The starting design is a 70-residue minibinder directed against a DsrE/DsrF-like family protein from Euzebya. All structures and outcomes described here come from computational modelling, without experimental confirmation.

Target sequence: MIASAALVLNAGSANEQTITALGLVERLVERGVTVRVFAHDEAAVLSAGTHPVARAVEGLIRKGVLGGPLQWIVETDASVALGVDGRQATGVIEGDHAELWGVVRDADLVLSVGVGS

Starting binder sequence: DDSIDDFLDKLFDAKIGEEYTAILSGITLKISKDKDGSIHVSSDDPNTPFPFGKDEDTKEKLYAFLKKLN

A model of the two together, with the target as the first chain:
Amino acid sequence: MIASAALVLNAGSANEQTITALGLVERLVERGVTVRVFAHDEAAVLSAGTHPVARAVEGLIRKGVLGGPLQWIVETDASVALGVDGRQATGVIEGDHAELWGVVRDADLVLSVGVGS
Amino acid sequence: DDSIDDFLDKLFDAKIGEEYTAILSGITLKISKDKDGSIHVSSDDPNTPFPFGKDEDTKEKLYAFLKKLN
Repeated sequence: MIASAALVLNAGSANEQTITALGLVERLVERGVTVRVFAHDEAAVLSAGTHPVARAVEGLIRKGVLGGPLQWIVETDASVALGVDGRQATGVIEGDHAELWGVVRDADLVLSVGVGS
Repeated sequence: DDSIDDFLDKLFDAKIGEEYTAILSGITLKISKDKDGSIHVSSDDPNTPFPFGKDEDTKEKLYAFLKKLN
């Protein structure tokens, strides 16, 4: 049984893979799965207020309260480096590698979405 | 388009010893379940993210990959 899932994102563009990742999060939450997203590198911009998908990210965070737990975690160093640490959507959690270790280790399912290698 | 639902249905309902094919974002994925209940997802596209189940060796591979990025 899959009770928890981790999605690790590394791409910051609103491309087909990013849209698919958001759809995966939505459908997992609707199935009652505990979902933790860890956005590192360029993906730290996805939840920043000016990004095309940021409204969708905010909506998913609100849906998690209604349909099941969702945590959207952004790597702090990446958020600062990209200049978006002050513009993250409400409910976004800032984290480091310790959070990444925990998210990946504890999940029943781990998905990595973005550019390879 | 129901491709995400199709993928998740196969993932959640996988039977031991059976292999399934799903298409997600135009990428062909293979889903299988081993005798010990471990679920494996693979792709023939080297740039495609690889979903992982409860297999600790698979999680270690993902984590090692992420460490190299930092």

The binder meets the target with two helices and a strand. On its first helix, Ile4, Phe7, Leu8, Leu11 and Phe12 cover a largely nonpolar target surface that includes Ile2, Leu24, Leu28 and Val33, while Asp5 and Asp9 form salt bridges with target Arg27 and Arg31. Its fourth strand runs beside a target strand, with a backbone hydrogen bond from binder Phe52 to target Val110. Its second helix presents Lys59, Leu62, Tyr63 and Leu66 to the region around target Leu100, Trp101, Val104 and Val110.

Each mutant is compared with the parent, meaning the best design up to that point.

## Mutant 1: P51Q and G53A

With P51Q and G53A in the fourth strand, the mutant outperforms the parent in silico. Binder Pro51 rested against target Leu111, and Gly53 only grazed target Leu109. Now Gln51 and Ala53 form backbone hydrogen bonds with target Ser112 and Val110, respectively, and binder Pro49 adds another with target Gly114.

Proline lacks an amide hydrogen and glycine is very flexible, so replacing them plausibly makes a strand that pairs more regularly. Both substitutions are carried forward.

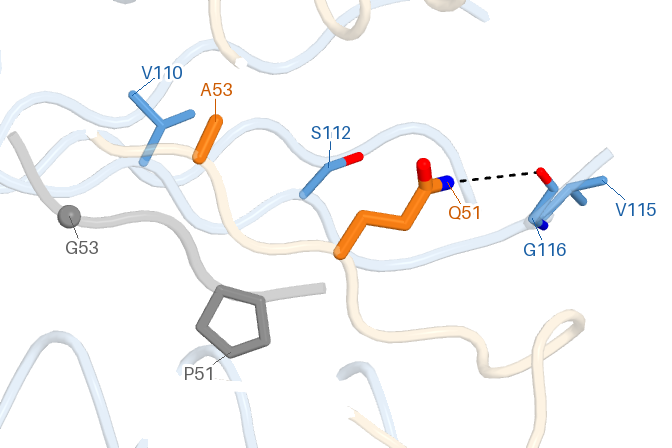
P51Q and G53A near target Val110 and Ser112, with the old binder laid onto the new pose, old side chains in gray, new ones in orange and target residues in blue. In every panel, a dashed line is a polar contact in that particular model; the description keeps to bonds found in a majority of the models.

## Mutant 2: L11I and F50L

The combination of L11I and F50L is inferior by the score. In the first helix, Ile11 still touches target Ile2 but no longer reaches Leu109. In the fourth strand, Leu50 retains target Leu111 and Val113 but gives up Thr20. Both replacements are hydrophobic, so the likely problem is shape or reach at one or both sites. The parent is kept.

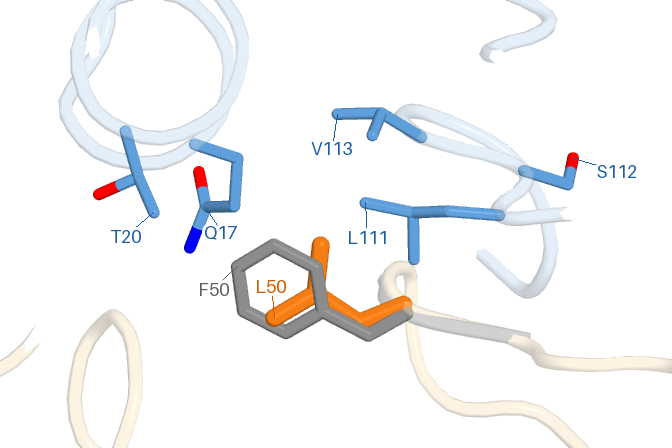
F50L beside target Thr20, Leu111 and Val113.

## Mutant 3: L24F and L62I

A mutant carrying L24F and L62I is predicted to bind worse. On the binder's first strand, Phe24 keeps target Thr20 and adds target Leu24, a contact that binder Phe7 loses. On the second helix, Ile62 holds target Val110 but drops Ser112. The larger ring may crowd its neighbors, or the β-branched isoleucine may fit the helix poorly. Neither is retained.

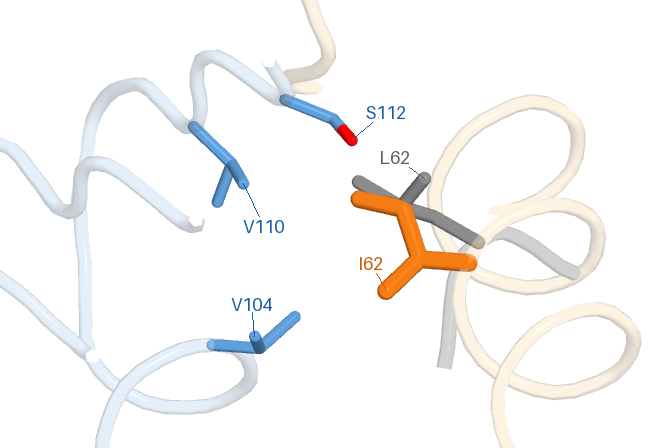
L62I with target Val104, Val110 and Ser112.

## Mutant 4: L8M and F12Q

Together, L8M and F12Q are predicted to be severely damaging. Met8 preserves the leucine's contacts with target Leu24, Arg27 and Leu28 and adds Arg31. Phe12, however, had covered target Ile2, Leu28, Arg31 and Val33, and Gln12 merely brushes that area. Losing an aromatic ring from a nonpolar patch is the likelier cause, although the pair is not separated. The parent stands.

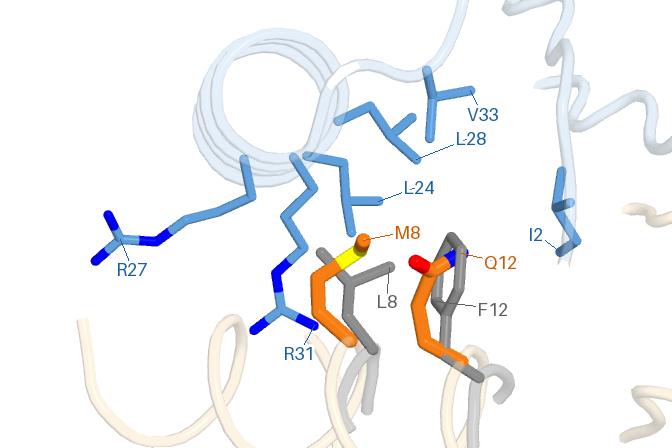
L8M and F12Q facing target Ile2, Leu24, Leu28, Arg31 and Val33.

## Mutant 5: I4P and S25A

Introducing I4P and S25A gives a design that is superior by the score. Pro4 keeps the isoleucine's contacts with target Gly23, Leu24 and Arg27, losing Thr20. In a binder loop, Ala25 gives up the serine's hydrogen bond to target Thr20 and lies against Glu16 and Gln17. Binder Asp5 also gains a hydrogen bond involving the backbone with target Arg31.

Proline often suits the first turn of a helix, where its missing amide hydrogen costs little, and may steady this one. The contacts alone do not settle which substitution helps. This mutant becomes the parent.

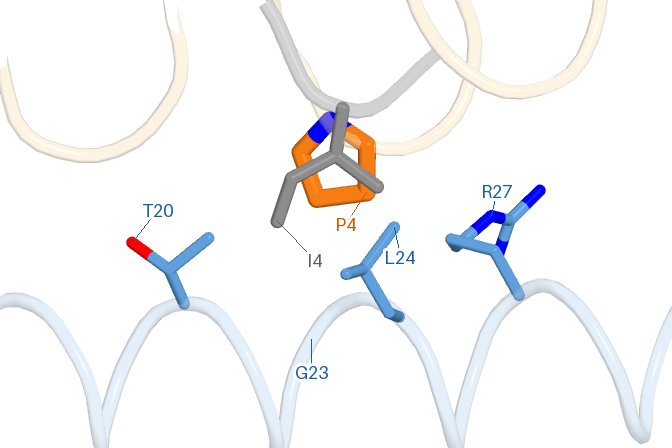
I4P beside target Thr20, Gly23, Leu24 and Arg27.

## Mutant 6: T48A and L69A

The T48A and L69A mutant underperforms in silico. Both positions lie in binder loops. Thr48 had only skimmed target Val115 and Gly116, whereas Leu69 had packed against target His40 and Val115. Neither alanine makes a lasting contact. The loss of the leucine's nonpolar surface may matter more, and the parent keeps both residues.

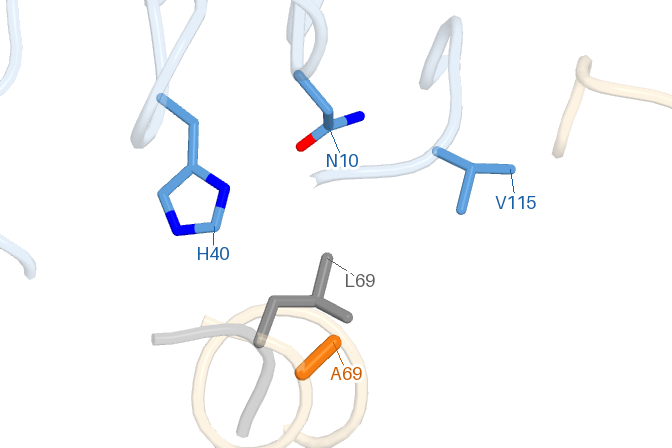
L69A near target Asn10, His40 and Val115.

## Mutant 7: F52I and L62A

With F52I and L62A, the binder is much less likely to bind, by the model. Ile52 touches target Leu111 as the phenylalanine did, but Ala62 is too short to reach target Val110 and Ser112. Farther along the second helix, Tyr63 and Leu66 lose hydrogen bonds to target His97 and His40. This suggests that Leu62 helps seat the helix, although F52I may contribute. The mutant is set aside.

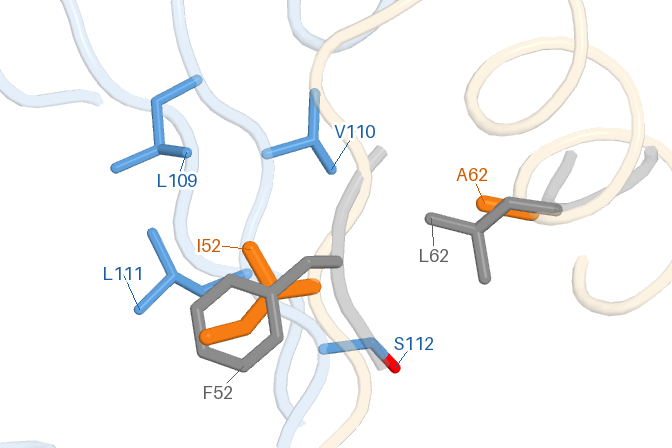
F52I and L62A alongside target Val110, Leu111 and Ser112.

## Mutant 8: K54S

The single substitution K54S is predicted to be advantageous. In the loop after the fourth strand, Lys54 had formed a hydrogen bond to the backbone of target Asp108. Ser54 only lightly touches target Asp108 and Leu109. The contacts do not explain the gain, though a short side chain may be easier to accommodate in this loop. Ser54 joins the parent.

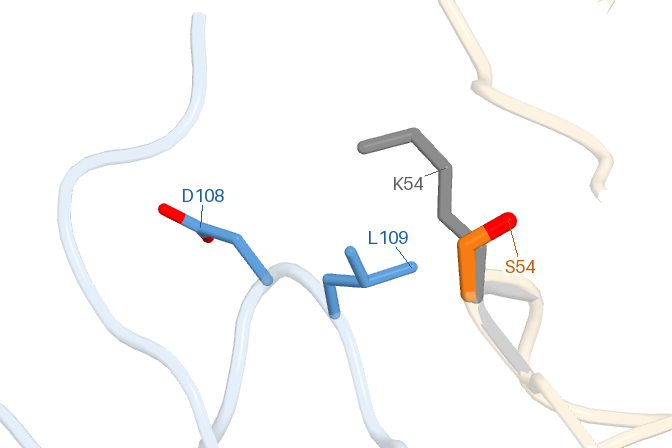
K54S next to target Asp108 and Leu109.

## Mutant 9: K59F

On its own, K59F is predicted to make binding far worse. Binder Lys59 lays its chain against target Val104, Arg105 and Val110 and forms hydrogen bonds to the backbone of Arg105 and Ala107. Phe59 retains only Val104, and binder Tyr63 loses its bond to target His97.

Lysine probably suits this site because its methylene groups pack while its amino group caps the carbonyls at the end of a target helix. A phenyl ring cannot donate those bonds. The parent keeps Lys59.

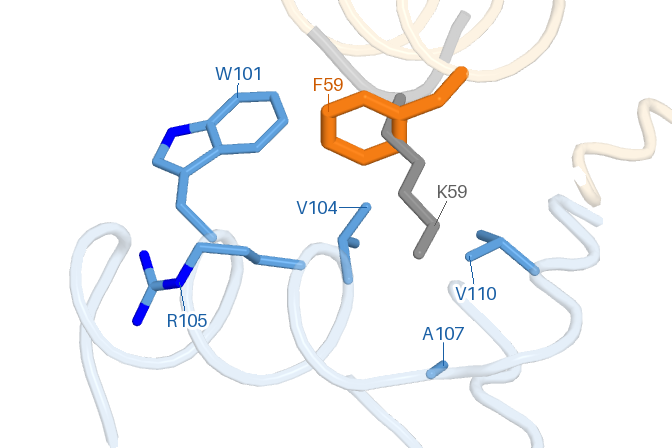
K59F among target Val104, Arg105, Ala107 and Val110.

## Mutant 10: F50M and L66I

Pairing F50M with L66I yields a mutant that is inferior by the score. Met50 touches the same target residues as Phe50, namely Gln17, Leu111 and Val113. Ile66 retains target Val8 and His40 and gains Ser112, but loses Leu100 and a hydrogen bond to His40. Binder Lys59 stops packing against target Arg105, and Tyr63 loses its bond to target His97. The second helix appears less well seated, and neither substitution is kept.

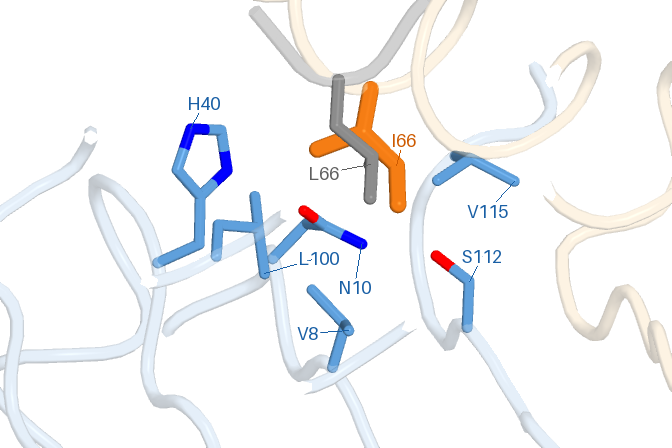
L66I with target Val8, His40, Leu100 and Ser112.

## Mutant 11: D36E and F65K

D36E and F65K are predicted to be tolerated, scoring about level with the parent. Binder position 36 lies in a loop and has no stable target contact with either acid. On the second helix, Lys65 gives up the phenylalanine's contact with target Val115, while binder Asn70 gains a hydrogen bond to target Glu75. The Val115 contact seems dispensable, but the parent is unchanged.

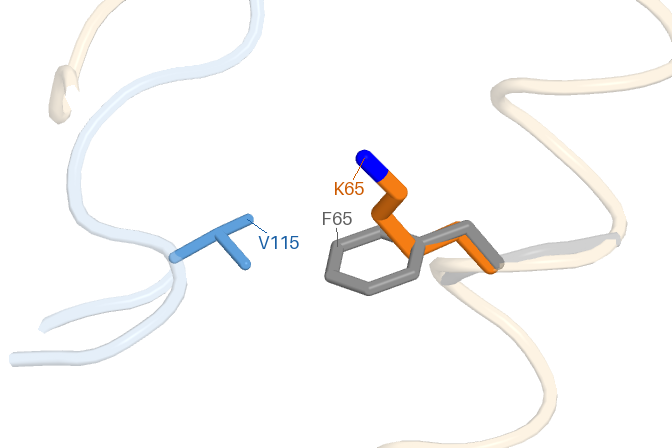
F65K near target Val115.

## Mutant 12: V41I and F50M

The mutant with V41I and F50M underperforms the parent in silico. On the binder's third strand, Val41 had no lasting target contact, and Ile41 just reaches target Leu109. Met50 again matches the phenylalanine's partners, yet binder Lys59 and Tyr63 suffer the same losses as in mutant 10, and Leu66 loses its bond to target His40.

The recurrence casts suspicion on F50M, perhaps because a flexible chain supports the interface less well than a ring, but it is never tested alone. The parent is retained.

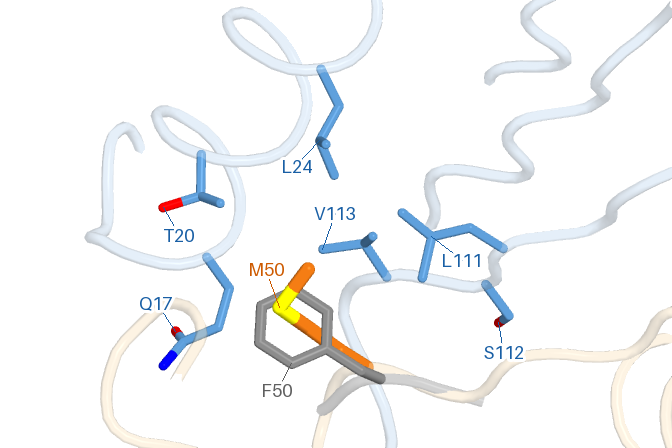
F50M beside target Gln17, Leu111 and Val113.

## Mutant 13: N47T

N47T leaves the score essentially unchanged. Asn47, in a binder loop, grazed target Gly116 and Ser117, and Thr47 grazes only Gly116. Exchanging small polar residues at the rim of the interface apparently matters little, and the substitution is not adopted.

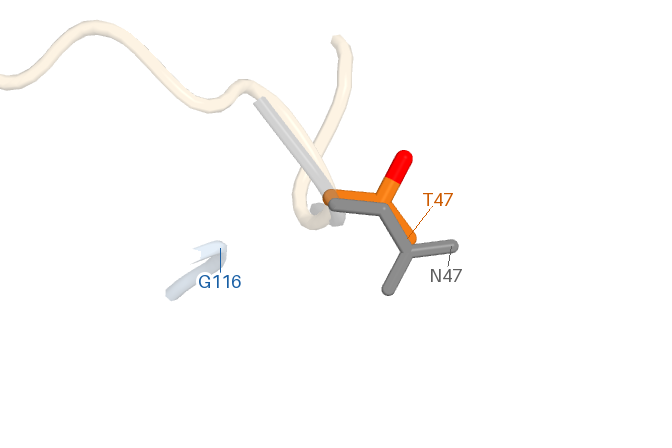
N47T next to target Gly116.

## Mutant 14: L8H and L11N

With L8H and L11N in the first helix, binding is predicted to be far worse. In the parent, Leu8 lies against target Leu24, Arg27, Leu28 and Arg31, and Leu11 against target Ile2 and Leu109. The mutant has no reliable modelled pose, so its contacts cannot be read. Polar groups would probably be costly to bury on this hydrophobic surface. Both leucines stay.

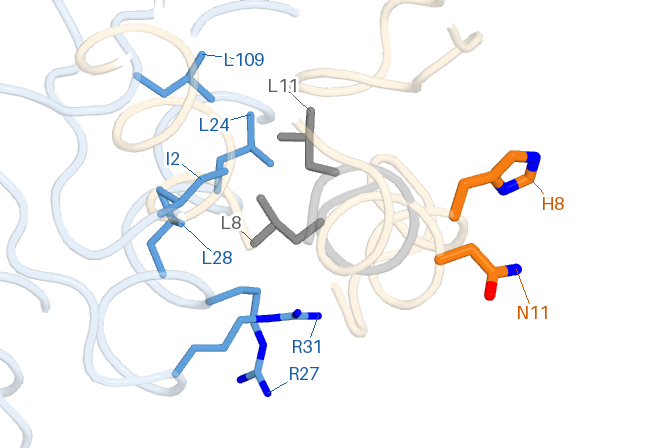
L8H and L11N laid onto the parent's pose, near target Ile2, Leu24, Leu28 and Leu109.

## Mutant 15: L8F and K59H

The L8F and K59H mutant is far less likely to bind, by the model. It too cannot be placed on the target with confidence. Phenylalanine may be too bulky for the space binder Leu8 fills between target Leu24 and Leu28. Histidine, being shorter than lysine, may fail to reach the backbone of target Arg105 and Ala107. Either could be responsible, and both are discarded.

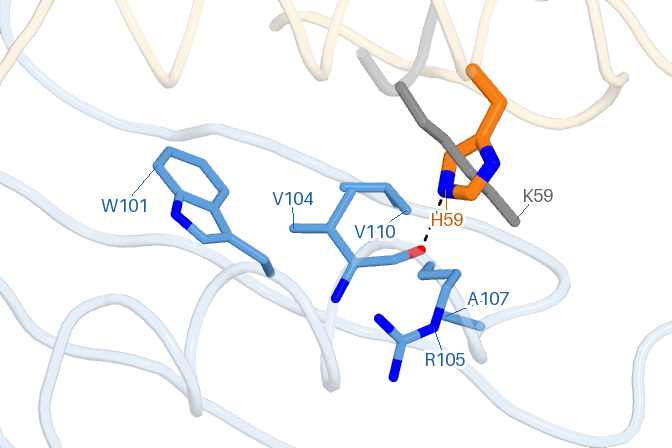
K59H with target Val104, Arg105, Ala107 and Val110.

## Mutant 16: L69F

L69F is predicted to be neutral. Near the binder's C terminus, Leu69 touched target His40, and Phe69 extends to Asn10, Asp41 and Val115 as well. The added contact brings no clear gain, perhaps because much of that surface is polar and offers a phenyl ring little. The parent keeps Leu69.

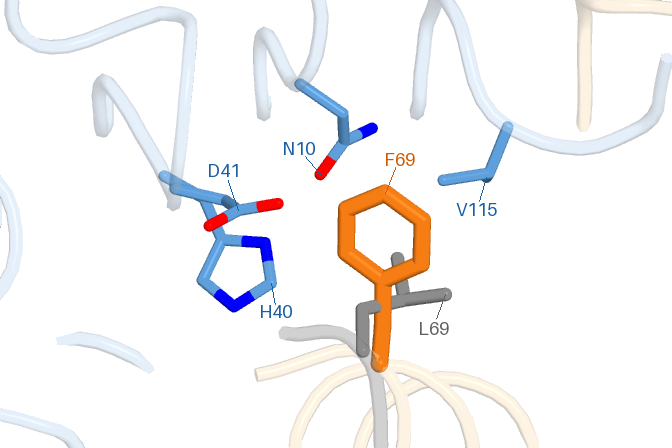
L69F beside target Asn10, His40, Asp41 and Val115.

## The resulting design

The best design overall is mutant 8, which carries I4P, S25A, P51Q, G53A and K54S. It is far superior to the starting design by the score, and its interface is predicted with confidence.

Final binder sequence: DDSPDDFLDKLFDAKIGEEYTAILAGITLKISKDKDGSIHVSSDDPNTPFQFASDEDTKEKLYAFLKKLN

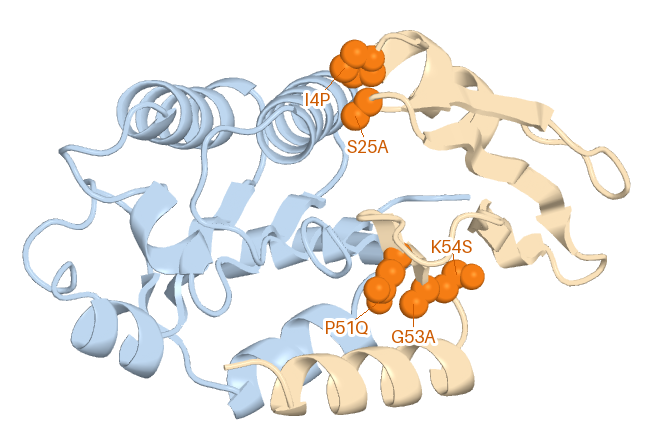
The final complex, with the target in pale blue, the binder in pale orange and side chains that differ from the start as orange spheres.

## What the target wants from a binder

The predictions favor a first helix with Leu8, Leu11 and Phe12 covering the nonpolar surface around target Ile2, Leu24 and Leu28, flanked by acids facing target Arg27 and Arg31. They also favor a strand whose backbone pairs with target Val110, Ser112 and Gly114, as it does with binder Gln51 and Ala53, with Phe50 against target Leu111 and Val113. The pairing of Pro4 with Ala25 scores well, as does serine in place of Lys54.

On the second helix, the best-supported preference is for Lys59, which both packs and bonds to the target backbone. Leucines at binder positions 62 and 66 are favored beside it, with a large hydrophobic residue at 69, though the evidence for these comes largely from paired substitutions. Binder positions 36, 47 and 65 appear more permissive.

The predictions argue against polar residues on the first helix's hydrophobic face, rings at position 59, and shortening or reshaping the leucines that lie against the target.